The starting design is a 63-residue minibinder that rests its β-strands and nearby loops against a mostly loop-built surface of its target, a restriction endonuclease S subunit.

Target: MIALIYEEVPCEIPESWEWVRLNDITSYIQRGKSPKYSNIPIYPVIAQKCNQWSGFSIDLARFIDPETVHSYQKERLLRDGDLMWNSTGLGTLGRLAIYHENKNPYGWAVADSHVTVIRVLSGVINCHFIYNFLSSPIVQSVIEEKASGSTKQKELLTKTIKEYLIPLPPLPEQSRIVDKIEQFFAHIDALI

Starting design: MRYSADDQAQFLPDPDNPDAPNVRKYAYWRGRVYRVTDDGAVPVDDPELLAAGERAAAEARRR

Predicted starting complex, target first:
């Protein structure tokens, strides 16, 4: 804790909070892989178009060749609560959504090479807290600065994602913060 | 959004366990039935599953 404050912490945080690297609070961070596509609609692959401002949707997923499914390591299978961060693409770079198993009628899904999957440590990290932080203006306003490459080919590298500093409260406070954020947006949606 | 019953697979109940929660064991698409697993899908020749798939696809077209 003190070493992070000394070197790279963005600002002061409450004493009960700590600055942590995203890699230290996750069990898995990996870019998806490029699939062999198929018209057979059995095994969906999640691409950047599935991550909408309104959240994750399976409707625009493409599908992979069923004969190549066996080559996908089990850790690549999306799990409920996985964060999906658009890591390439003009106009979609930086978009983030949470994978919800109940929004996937196929019972199987992986990410393609344009999407980074982030799996938080279950029981200590609220995935919605991480979602709200990474979606915040603090992170989003500098996404292109953090990305690598030319303007047309910017990408958010897995190494960069692993190194993000997260101001992490205790789990009960993570949940309280998420509840407050969701109450605020529910109120705004009702006014529209 | 993509809309066509022929663009979607119809997942069928397991005929040996019709009340089982795993409704993804068989998939019908465009005249073929596939046995679906976490390791891939293979075509199956089962007239009752094919008929069930054809009924499911016809139902989906009427939506």
């Amino acid at each position: 804790m003190i070493a992070l404050i000394y070197e790279e912490v963005p600002c002061e945080i409450p004493e009960s909070w700590e600055w942590v690297r995203l890699n230290d609070i996750t069990s898995y961070i990996q870019r998806g892989k490029s699939p062999k596509y198929s018209n057979i609609p059995i095994y969906p692959v999640i691409a950047q178009k599935c991550n909408q401002w309104s959240g994750f949707s399976i409707d625009l997923a493409r599908f992979i060749d069923p004969e190549t499914v066996h080559s996908y390591q089990k850790e690549r299978l999306l799990r409920d609560g996985d964060l999906m961060w658009n890591s390439t693409g003009l106009g979609t770079l930086g978009r983030l959504a949470i994978y919800h198993e109940n929004k996937n009628p196929y019972g199987w899904a992986v990410a393609d090479s344009h999407v980074t999957v982030i799996r938080v440590l279950s029981g200590v990290i609220n995935c919605h807290f991480i979602y709200n932080f990474l979606s915040s203006p603090i992170v989003q306003s500098v996404i292109e600065e953090k990305a690598s490459g030319s303007t047309k080919q910017k990408e958010l590298l897995t190494k960069t994602i692993k190194e993000y500093l997260i101001p992490l409260p205790p789990l009960p406070e993570q949940s309280r913060i998420v509840d407050k954020i969701e109450q605020f947006f529910a109120h705004i949606d009702a006014l529209i | 959004m993509r809309y066509s019953a022929d663009d979607q697979a119809q997942f069928l109940p397991d005929p040996d366990n019709p009340d089982a929660p795993n409704v993804r064991k068989y998939a019908y698409w465009r005249g073929r039935v596939y046995r679906v697993t976490d390791d891939g899908a293979v075509p199956v020749d089962d007239p009752e599953l094919l008929a069930a798939g054809e009924r499911a696809a016809a139902e989906a077209r009427r939506r």

Binder A9, A27, W29, Y34 and V36 cover the target loop running from N39 to Y43, and the backbone of binder T37, G40 and A41 hydrogen-bonds to target Y43. On a second target loop, Y106 meets binder F11 and R24. All structures and binding outcomes here come from computation, not measurement. Each mutant is made from the template, the best binder so far.

The first mutant carries D39E, in a binder loop where the aspartate grazes target P66, V69 and H70. Predicted binding is essentially unchanged, and the template stays. Glutamate makes the same glancing contacts, so its extra length seems to add little.

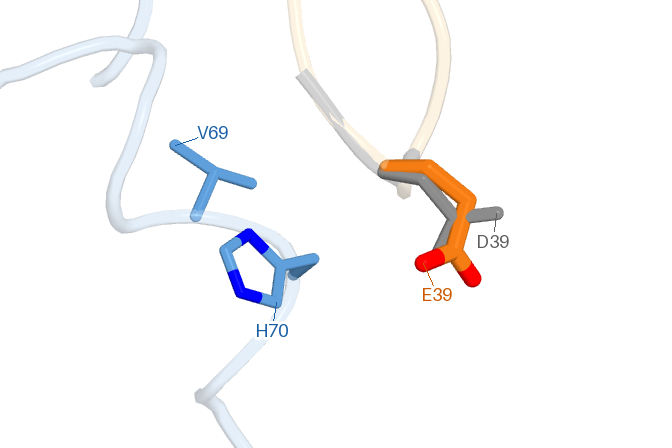
D39E near target V69 and H70, with the old side chain gray, the new one orange and target residues blue. In every panel, a dashed line is a polar contact in that particular model; the discussion ignores those that don't recur across predictions.

W29F and Y34K change two strand aromatics: W29 lies against target N39, I40 and P41, and Y34 against target I40 and I42. The result is a large predicted loss, and the mutant has no reliable pose. A smaller ring and a charged lysine may cover this nonpolar patch poorly, though their effects cannot be separated.

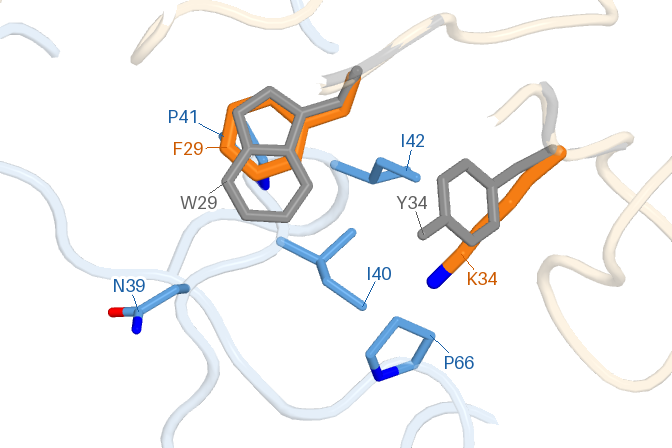
W29F and Y34K overlaid on the template's pose, with target N39, I40, P41, I42 and P66.

The next mutant combines W29V, D38R and D39E. W29 covers target N39 to P41, D38 brushes target V69 and W108, and D39 skims the target helix. The modelled interaction gets much weaker, and the binder cannot be placed with confidence. Since D39E alone is neutral, the lost ring at 29 or the charge reversal at 38 is the likelier cause.

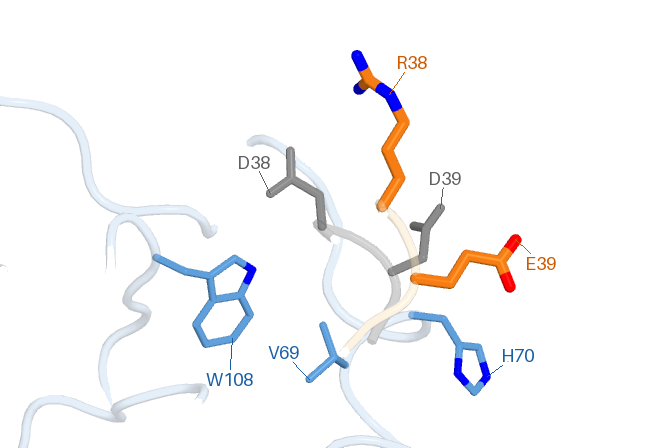
D38R and D39E overlaid on the template's pose, with target V69, H70 and W108.

K25R, W29Y and D39E come together. K25 has no stable target contact, W29 rests on target N39 to P41, and D39 only grazes the helix. The set is predicted to strengthen binding, and all three mutations enter the template. Y29 keeps the packing on target I40 and P41 and hydrogen-bonds to the backbone of target N39, while R25 and E39 gain no contacts. A ring with a hydroxyl plausibly suits this mix of nonpolar side chains and accessible backbone, but no mutant isolates W29Y.

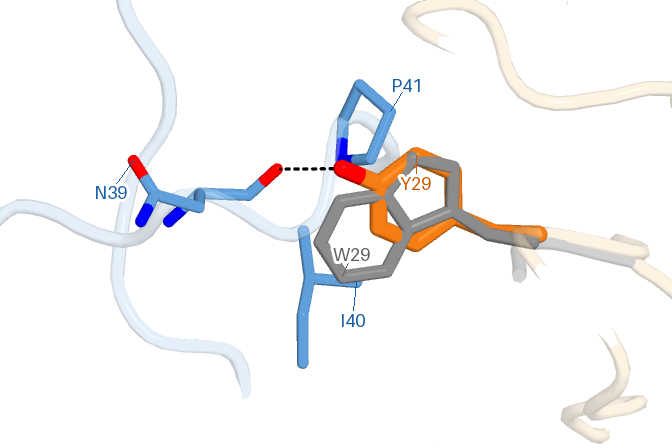
W29Y beside target N39, I40 and P41.

Y29R replaces that tyrosine, with its bond to target N39 and its packing on target I40 and P41. Predicted binding is far weaker, with no dependable pose. Arginine can donate hydrogen bonds, but its flexible, charged side chain probably cannot stand in for a ring against isoleucine and proline.

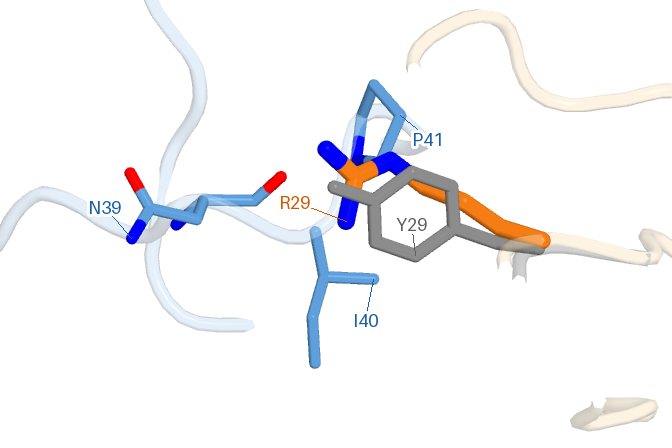
Y29R overlaid on the template's pose, with target N39, I40 and P41.

G40L adds a side chain to a strand glycine whose backbone hydrogen-bonds to target Y43. This is predicted to weaken binding greatly, and the binder's placement becomes uncertain. Leucine may crowd the site or disfavor a backbone shape that glycine adopts easily.

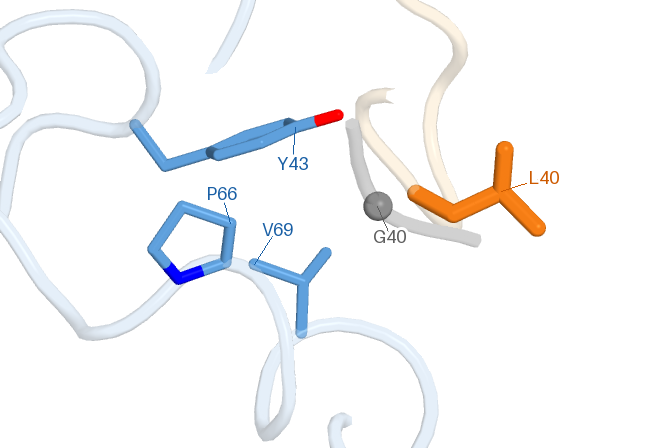
G40L with target Y43, P66 and V69.

M1F, E39Y and A41Y introduce three aromatics. M1 lightly touches target D59 and Y106, E39 skims the target helix, and A41 holds target Y43 through packing and a backbone hydrogen bond. A large predicted loss follows, leaving no trustworthy pose. Crowding of target Y43 by the new ring at 41 is plausible, but any of the three could contribute.

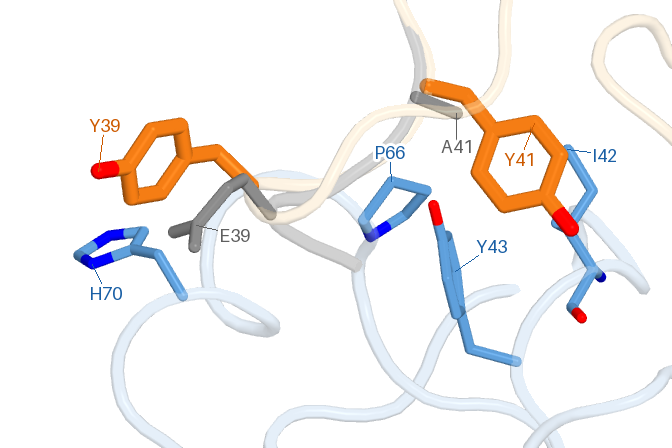
A41Y and E39Y overlaid on the template's pose, with target I42, Y43, P66 and H70.

V36I lengthens a strand residue that sits on target I42 and Y43. The modelled interaction gets weaker, so valine stays. Isoleucine touches the same pair, but binder F11 loses a contact it makes with target I42 in the template. The added carbon may disturb an already close fit.

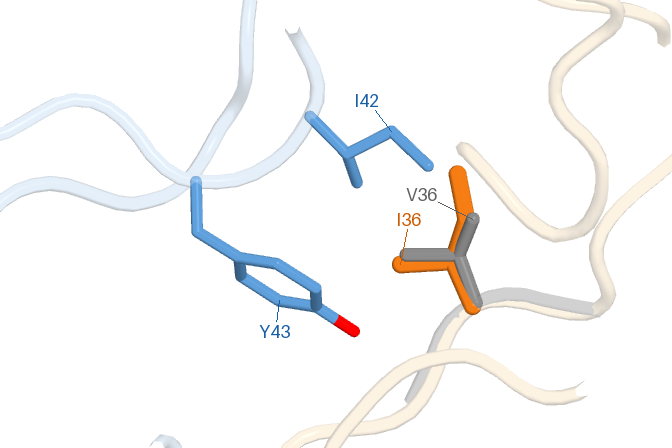
V36I against target I42 and Y43.

D38Y changes a loop aspartate that only just reaches target V69 and W108. It gives a predicted gain and becomes the template. Y38 packs against target W108, and elsewhere binder N22 now meets target P105 and Y106, hydrogen-bonding to the P105 backbone. An aromatic ring likely offers the tryptophan a better partner than a small carboxylate does.

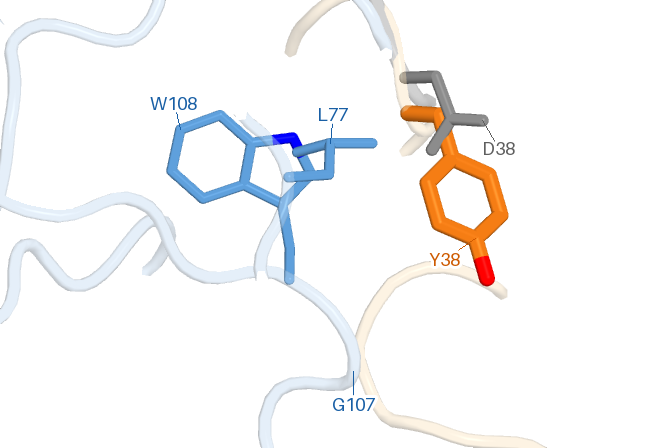
D38Y with target L77, G107 and W108.

N22G is combined with the reversions Y38D and E39D. In the template, N22 engages target P105 and Y106, Y38 leans on target W108, and E39 brushes target V69 and H70. Predicted binding is weaker. G22 makes no lasting contact, D38 hardly reaches the target, and binder V23 loses its hold on target Y106 to W108. These losses apparently outweigh a new backbone hydrogen bond from D39 to target H70 and the packing of binder Y34 on target I40.

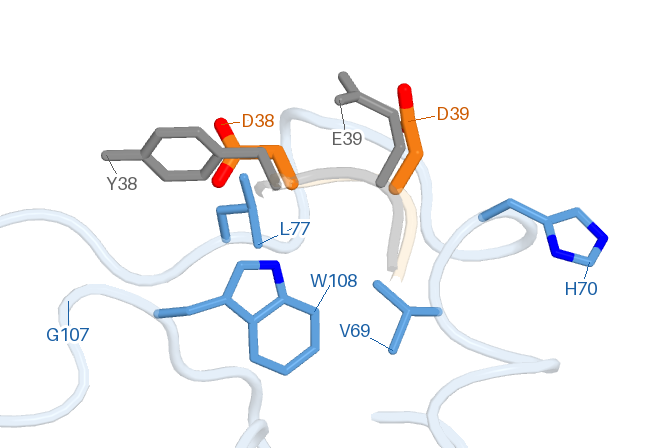
Y38D and E39D with target V69, H70, L77, G107 and W108.

A9V enlarges a loop alanine that rests on target P41. The modelled interaction gets far weaker, and no reliable pose emerges. A branched side chain may be hard to accommodate in this template, though there are no contacts to confirm that.

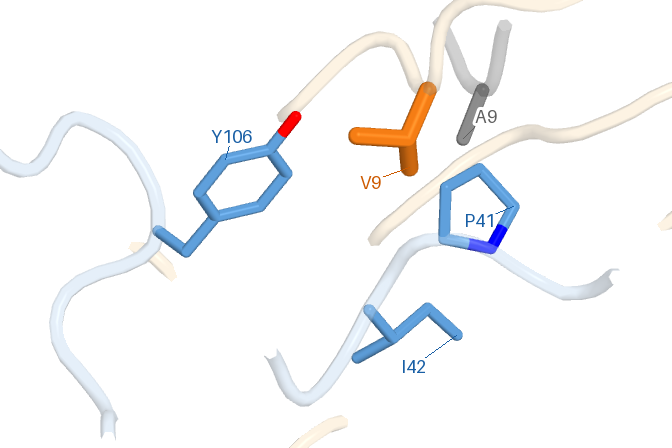
A9V with target P41, I42 and Y106.

A9T and V36L alter the same alanine on target P41 and the valine on target I42 and Y43. The pair is predicted to weaken binding sharply, and the pose is unresolved. Each position has already responded badly to extra bulk added alone, so either mutation could be responsible.

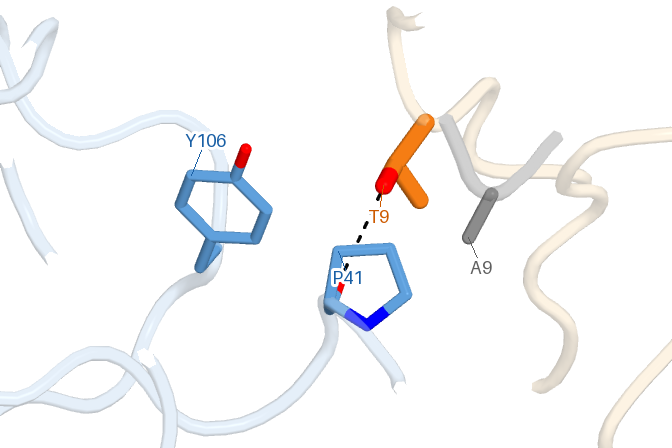
A9T beside target P41 and Y106.

R30E reverses the charge of a loop residue with no persistent target contact. The outcome is a predicted loss. Glutamate makes no such contact either, so the contacts do not explain it; longer-range electrostatics or loop shape may matter.

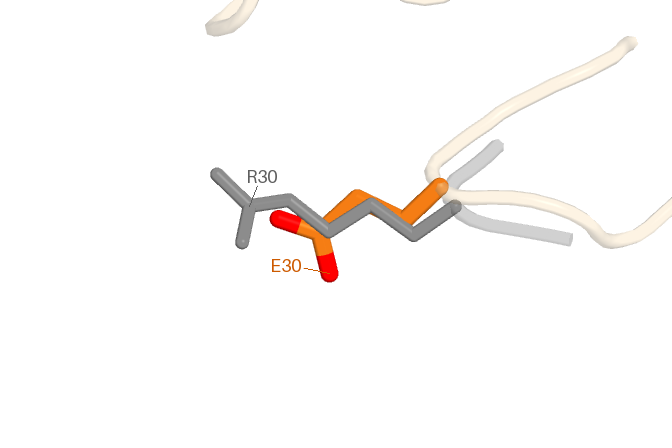
R30E, with no target residue close enough to draw.

A9V returns, now paired with P21D. A9 sits on target P41, and P21, in a binder loop, grazes target P105 and G107. Predicted binding is stronger, and both mutations are carried forward. V9 touches target P41 and Y106, while D21 has no steady partner. Binder R25 gains a hydrogen bond to the backbone of target P105 and binder Y38 reaches target L77, although binder F11 leaves target I42 and binder N22 loses packing and a hydrogen bond at target P105. Only P21D separates this mutant from A9V alone, so replacing the proline may let the binder settle in a way that accommodates valine.

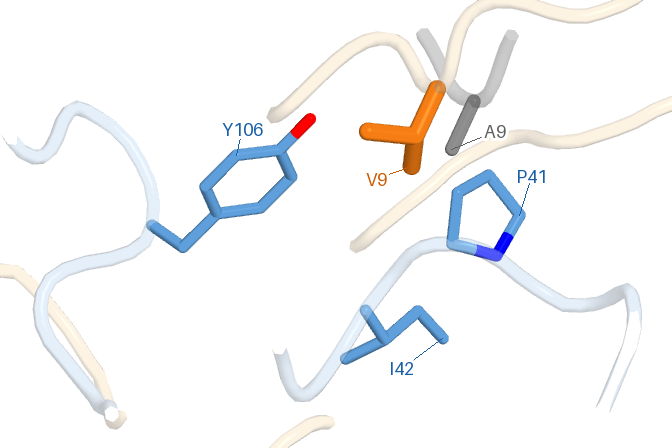
A9V, in the mutant that also carries P21D, with target P41, I42 and Y106.

V23T and R25V change a loop valine lying on target G107 and W108 and the strand arginine bonded to the backbone of target P105. The predicted loss is large, with no convincing placement of the binder. Threonine brings a hydroxyl into a packing contact, and valine has no side-chain hydrogen-bond donor; either could account for the result.

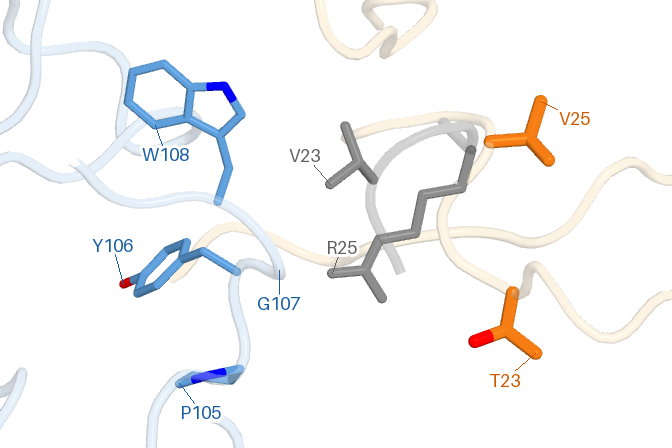
R25V and V23T overlaid on the template's pose, with target P105, Y106, G107 and W108.

V42K puts lysine at a binder strand position with no stable target contact. The modelled interaction gets stronger, and the mutation is kept. K42 also has no steady partner, so direct contacts offer no explanation. A more polar surface or the added charge might help.

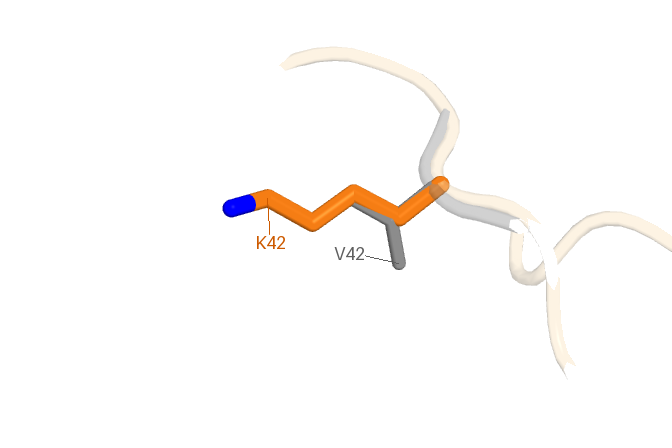
V42K, with no target residue near enough to show.

This last mutant is the best design overall, carrying A9V, P21D, K25R, W29Y, D38Y, D39E and V42K. Its predicted binding is far stronger than that of the starting design, and its interface is modelled with confidence.

Final design: MRYSADDQVQFLPDPDNPDADNVRRYAYYRGRVYRVTYEGAKPVDDPELLAAGERAAAEARRR

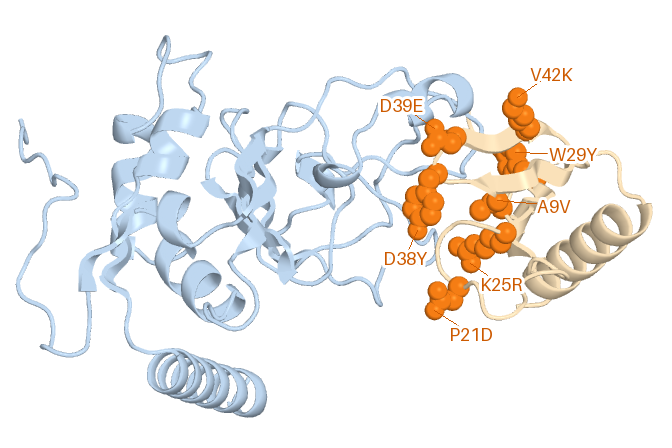
The final complex, with the target pale blue, the binder pale orange and side chains that differ from the start as orange spheres.

The predictions favor a binder that covers both target loops. Over target I40 to Y43, they favor aromatics at binder 29 and 34, compact nonpolar residues at 27 and 36, and small G40 and A41, whose backbone joins that of binder T37 in holding target Y43. Binder Y29 keeps its packing in the final model but not its bond to target N39, suggesting that the ring matters more. Over target P105 to W108, they favor nonpolar binder F11 and V23, an arginine at 25 bonding to the target backbone, and a tyrosine at 38 against target W108 and L77. Valine at binder 9 is favored only alongside P21D.

The predictions argue against arginine at binder 29, extra bulk at 36 or 40 and glutamate at 30. Less certainly, because the mutations come in groups, they also disfavor lysine at 34, a large ring at 41, and giving up V23 and R25.